Engineer: The target is the cysteine metabolism repressor from Bacillota, or possibly one domain of it: MKLSTKGRYGLRAMVDLAVYSEKESVSISCIAQRENISESYLEQLAGKLKKAGLIKSTRGAQGGYRLAKPAAEISVGDILRALEGELGAVDCQGLKPEGGCESSDFCVTKLVWQRINDSIAKAVDEITLEELMAEAKKSQERKREMEQSGQYINSQDKADTKRKC

The starting binder is: GKKKKKEIIKKAKELLKEIKNNPEKVQKEFGLSSEEIYKLSNKADMMEDMLEMGITPKEVEKYLDEGSAKLSPKEIMKALLKLLKEMQ

Analyst: All structures and binding outcomes here come from computation, not measurement.

Engineer: The first step changes the binder with G1→S, E14→A and M47→F. What happens?

Analyst: None of the three has a lasting target contact. Binding is predicted to improve, and this becomes the reference. The new residues also stay off the target, but binder M87 gains contact with target I37, and binder K43 settles against target N36, near the positive R12. The effect may be indirect, and no single change can be credited.

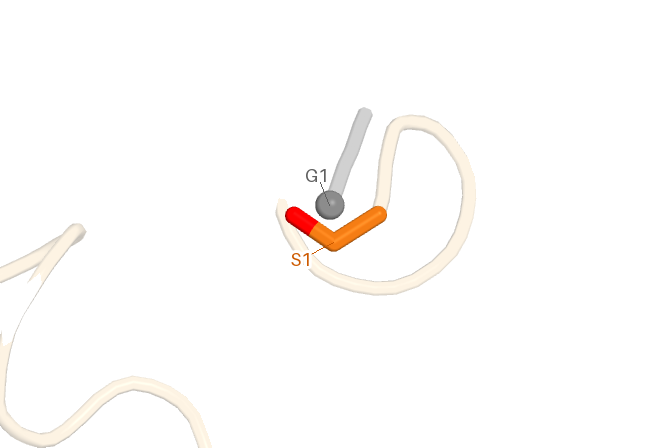
G1→S, with the old binder laid onto the new pose, the old side chain gray and the new orange; target residues, blue elsewhere, are too distant to appear. The close-ups each come from a single predicted structure, whose polar contacts are dashed; only those that persist from model to model count as bonds in the text.

Engineer: What about D45→E and M53→Y, in binder helix 3?

Analyst: D45 touches target T5 and forms a salt bridge with R8, while M53 lies against target K6, Y41 and Q44. Computed binding drops sharply. E45 keeps the bridge but loses T5, and Y53 additionally reaches target K48. Binder D49 also loses target T5, and binder I55 loses target Y41, so the larger side chains may displace their neighbours.

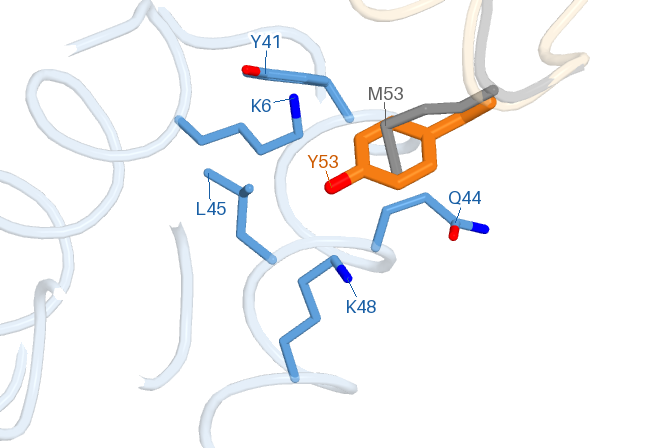
M53→Y with target K6, Y41, Q44, L45 and K48.

Engineer: And I55→N, P57→R and Q88→T?

Analyst: Loop residue I55 rests on target S40, Y41 and Q44. P57 has no stable contact, and Q88 only grazes target N36 and K162. The modelled interface deteriorates badly. N55 retains only Q44, and the other two hold no contact. Losing nonpolar cover over Y41 is a plausible cause.

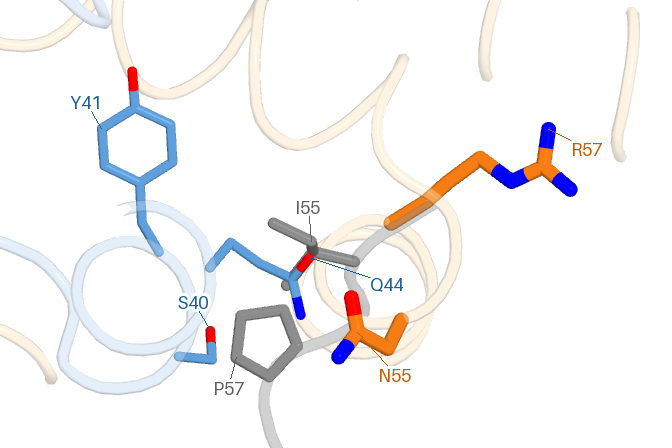
I55→N and P57→R with target S40, Y41 and Q44.

Engineer: Suppose M53→Y comes with P57→T.

Analyst: M53 spans target K6, Y41 and Q44, while P57 holds nothing. Predicted binding is greatly reduced. Y53 again adds target K48, and T57 gains nothing. With tyrosine common to two large losses, I infer that a rigid ring fits less well than flexible methionine, despite its longer reach.

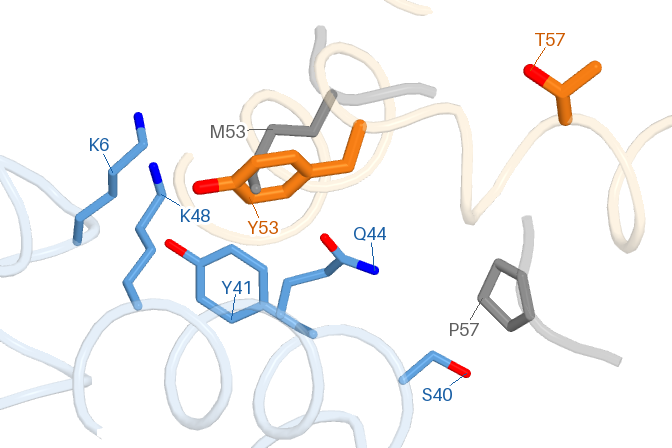
M53→Y and P57→T with target K6, S40, Y41, Q44 and K48.

Engineer: How do M46→L and M53→V fare?

Analyst: M46, in helix 3, nestles among target Y9, I37, S38 and Y41, and M53 meets Y41 too, along with K6 and Q44. The pair is predicted to be very harmful, leaving no reliable binding arrangement. Both replacements are nonpolar but shorter and branched, so shape may matter at one or both sites.

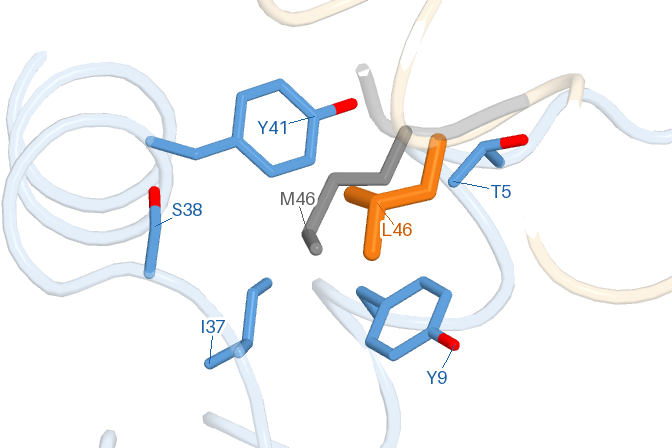
M46→L with target T5, Y9, I37, S38 and Y41.

Engineer: What follows from K43→Q and S68→G?

Analyst: K43, in helix 3, touches target N36 and hydrogen-bonds to its backbone, close to the like charge of R12. Loop residue S68 has no regular partner. Predicted binding is essentially unchanged, so the reference stays. Q43 keeps the backbone bond, adds one to target Y9 and removes the charge conflict, while G68 makes no contact. That looks favorable, yet the pair yields no clear gain.

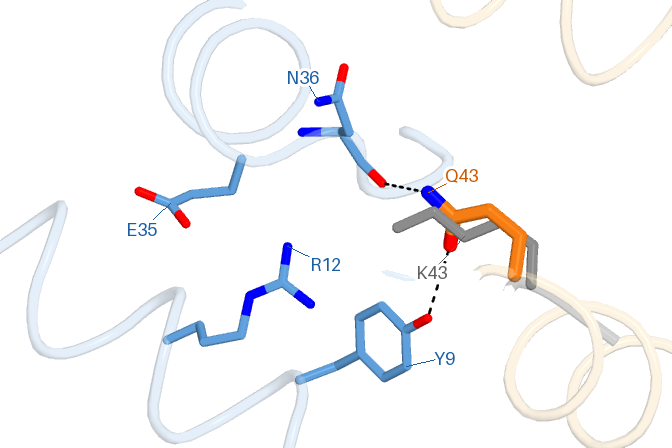
K43→Q with target Y9, R12, E35 and N36.

Engineer: Consider M46→Q with I55→H.

Analyst: M46 fills the space by target Y9, I37, S38 and Y41, and I55 covers target S40, Y41 and Q44. Computed binding falls steeply, and the binder cannot be placed with confidence. Both changes put polar groups by the Y41 ring, where burying them is probably costly.

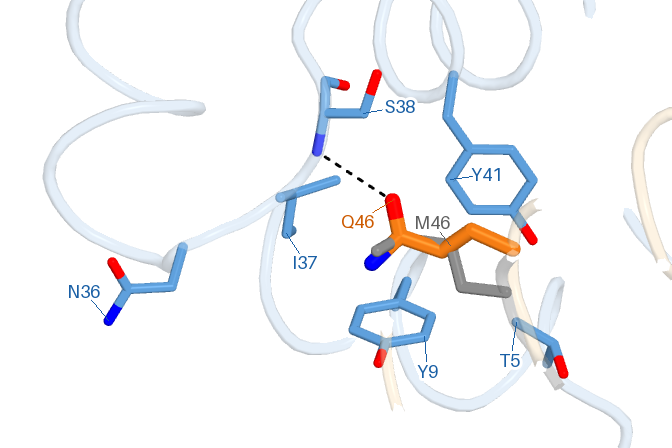
M46→Q with target T5, Y9, N36, I37, S38 and Y41.

Engineer: What do K43→E and I55→V do?

Analyst: K43 bonds to the target N36 backbone near R12, and I55 contacts target S40, Y41 and Q44. The step is predicted to diminish binding. E43 hydrogen-bonds to target Y9 but gives up N36, while V55, a carbon smaller, no longer reaches Y41. Either loss could contribute.

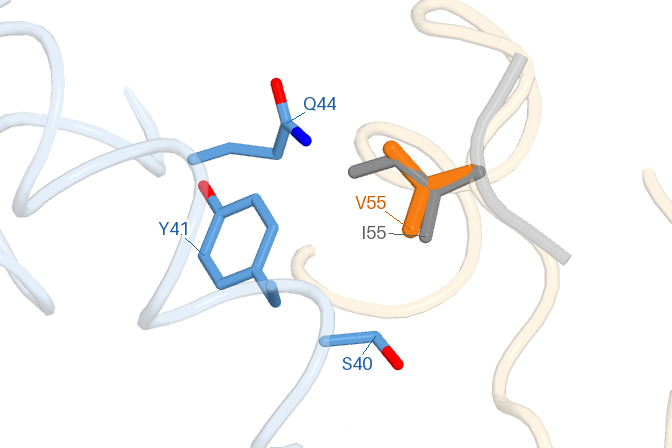
I55→V with target S40, Y41 and Q44.

Engineer: How about T56→I and L64→I?

Analyst: T56 is in a loop and L64 in helix 4, neither with a persistent target contact. The changes are predicted to be harmless, without enough benefit to be kept. Neither isoleucine engages the target, which likely explains the tolerance.

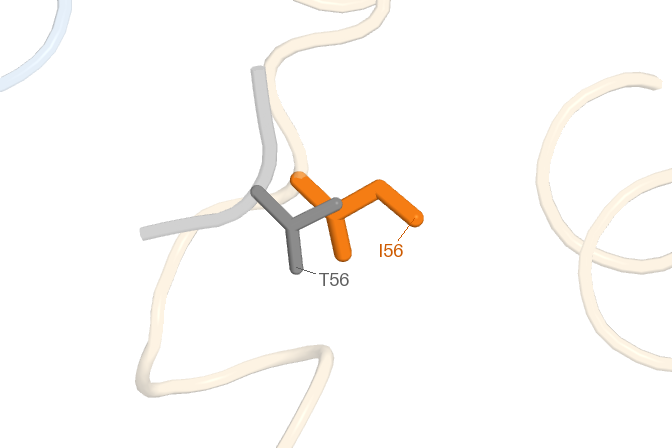
T56→I, with no target residue near enough to draw.

Engineer: And the binder's own K6→R, with E66→K?

Analyst: These residues, in helices 1 and 4, lack steady target partners. Computed binding stays about level, and the reference stands. The replacements find no partners either, so even a charge reversal seems to matter little here.

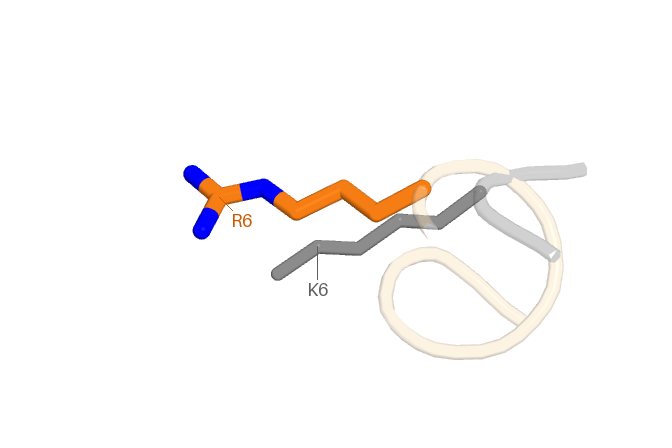
Binder K6→R, with no target residue in range.

Engineer: What if K43→E is paired with P57→T?

Analyst: K43 holds target N36 beside R12, and P57 has no firm contact. Predicted binding is reduced. E43 again trades N36 for target Y9, and T57 stays free. Glutamate's side chain cannot donate a hydrogen bond to a backbone carbonyl, which may explain why both steps containing it lose ground despite ending the repulsion with R12.

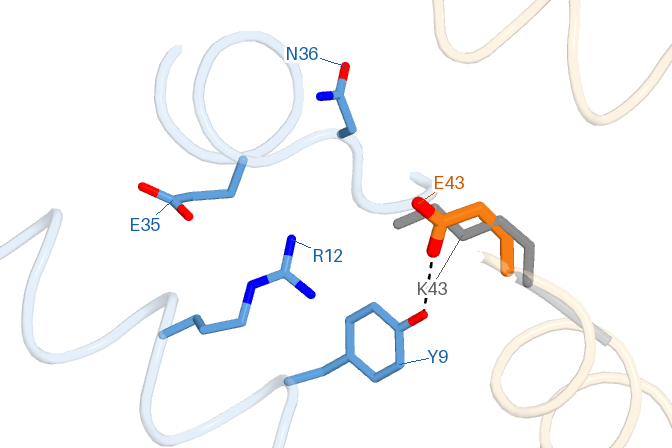
K43→E with target Y9, R12, E35 and N36.

Engineer: Take N42→L, I55→N and Q88→E.

Analyst: N42, in helix 3, has a backbone hydrogen bond with target Y9. I55 sits on target S40, Y41 and Q44, and Q88 brushes target N36 and K162. The modelled interface deteriorates severely, with no dependable placement. Asparagine at 55 again accompanies a large loss, making it a suspect, though the other changes may share the blame.

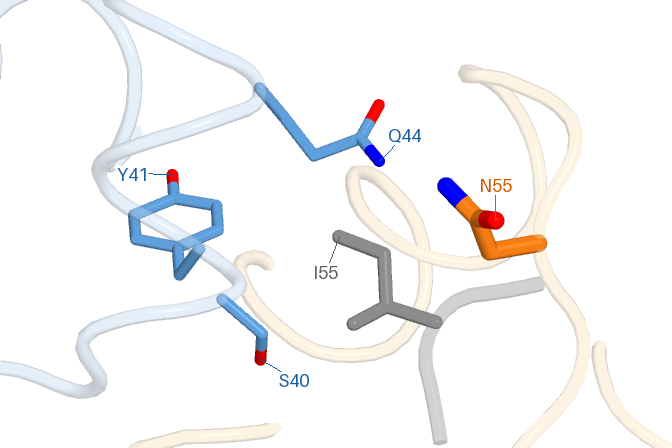
I55→N with target S40, Y41 and Q44.

Engineer: What comes of K43→D, D49→F and I55→L?

Analyst: K43 bonds to target N36, and I55 leans on target S40, Y41 and Q44. D49, in helix 3, touches target T5, salt-bridges to K6 and hydrogen-bonds to Y41. Computed binding goes far down, and no convincing complex emerges. Phenylalanine can make neither of those polar links, a likely cost that cannot be separated from the other changes.

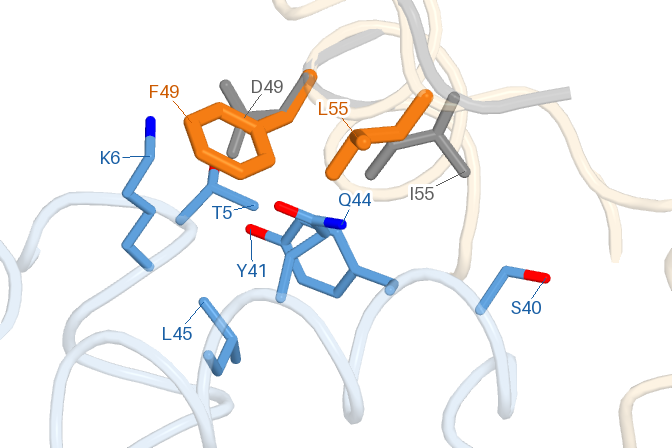
D49→F and I55→L, laid onto the earlier design's pose, with target T5, K6, S40, Y41, Q44 and L45.

Engineer: And M46→N with Q88→W?

Analyst: M46 contacts target Y9, I37, S38 and Y41, whereas Q88 only skims target N36 and K162. This is predicted to be highly harmful, and the binder's position becomes uncertain. Short, polar asparagine probably cannot fill methionine's space, though the bulky tryptophan may also interfere.

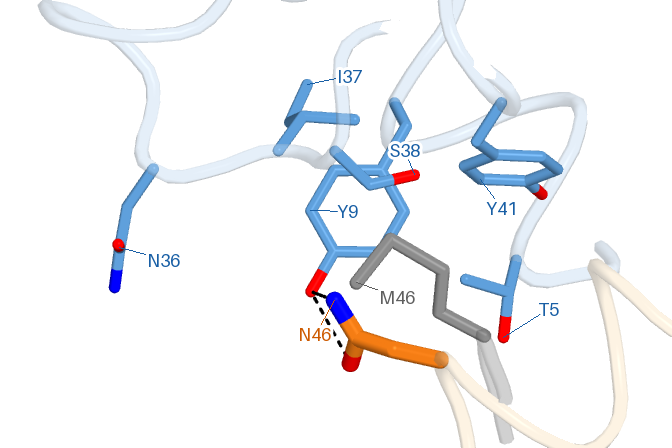
M46→N with target T5, Y9, N36, I37, S38 and Y41.

Engineer: What about K43→Q with E86→S?

Analyst: K43 bonds to target N36 while sitting near R12, and E86, in helix 5, has no lasting contact. The step is predicted to boost binding and becomes the reference. Neutral Q43 hydrogen-bonds to both target Y9 and the N36 backbone, while S86 remains off the target. Glutamine seems well suited, but it brought no gain alongside S68→G, so the credit belongs to the pair.

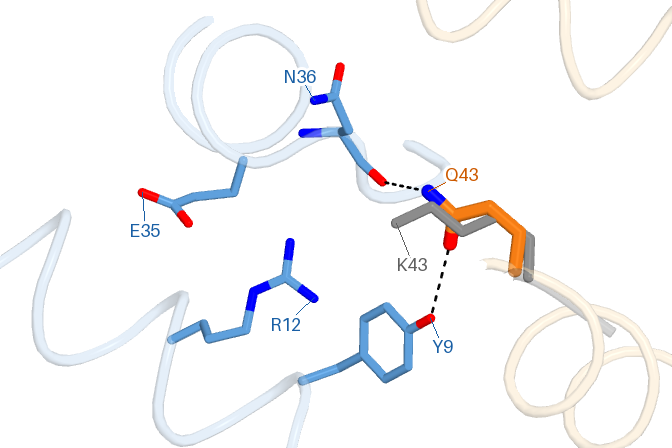
K43→Q with target Y9, R12, E35 and N36.

Engineer: How do Q43→V, P57→Y and M87→K compare?

Analyst: Q43 bonds to target Y9 and N36, P57 now grazes target S40, and M87, in helix 5, lies against target I37 and S38. Predicted binding is much reduced. V43 loses its hydrogen bonds and merely brushes Y9, Y57 holds nothing, and K87 keeps only S38. The lost polar bonds and nonpolar contact probably both count.

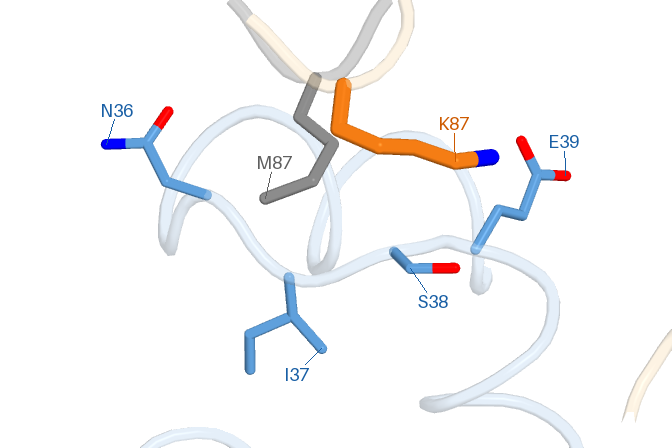
M87→K with target N36, I37, S38 and E39.

Engineer: And D45→R, M50→F and I55→V?

Analyst: D45 touches target T5 and pairs with R8. M50, in helix 3, meets target S38 and Y41, and I55 covers target S40, Y41 and Q44. The modelled interface deteriorates drastically, leaving no trustworthy arrangement. Arginine would repel R8, phenylalanine may crowd Y41, and valine earlier fell short of that ring.

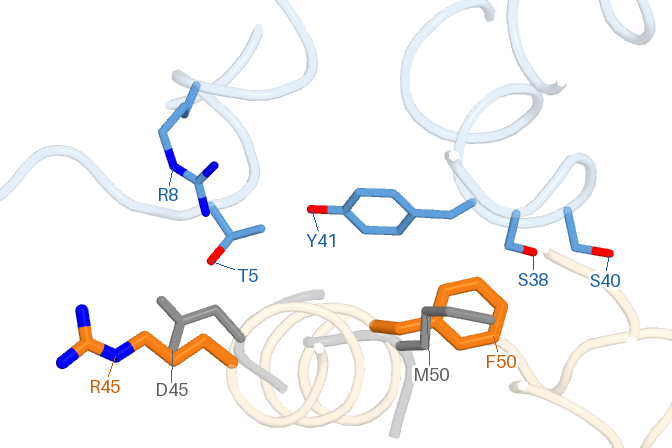
M50→F and D45→R with target T5, R8, S38, S40 and Y41.

Engineer: Which design comes out best?

Analyst: The one carrying G1→S, E14→A, M47→F, K43→Q and E86→S. Its modelled interface is confident, and its predicted binding is far better than the start's: SKKKKKEIIKKAKALLKEIKNNPEKVQKEFGLSSEEIYKLSNQADMFEDMLEMGITPKEVEKYLDEGSAKLSPKEIMKALLKLLKSMQ

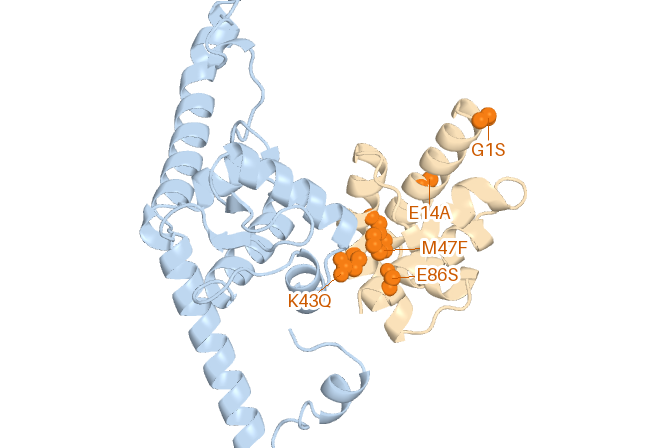
The whole final complex, with the target pale blue, the binder pale orange and side chains that differ from the start as orange spheres.

Engineer: So what does this target want from a binder?

Analyst: The predictions favor nonpolar side chains around target Y41: flexible methionines at binder 46, 50 and 53, and isoleucine at 55. Binder M87 extends that surface to target I37 and S38. They also favor short acidic residues, binder D45 facing target R8 and binder D49 facing target K6 and Y41. Binder 43 suits a side chain able to hydrogen-bond to the target N36 backbone, with glutamine also reaching Y9, and binder N42 adds a backbone bond to that tyrosine.

The predictions argue against polar or shorter residues at binder 46 and 55, tyrosine at 53, glutamate at 43 and removing the acids at 45 and 49. Since the changes came in groups, the warnings are firmest where they recur with different partners, as at 43, 46, 53 and 55.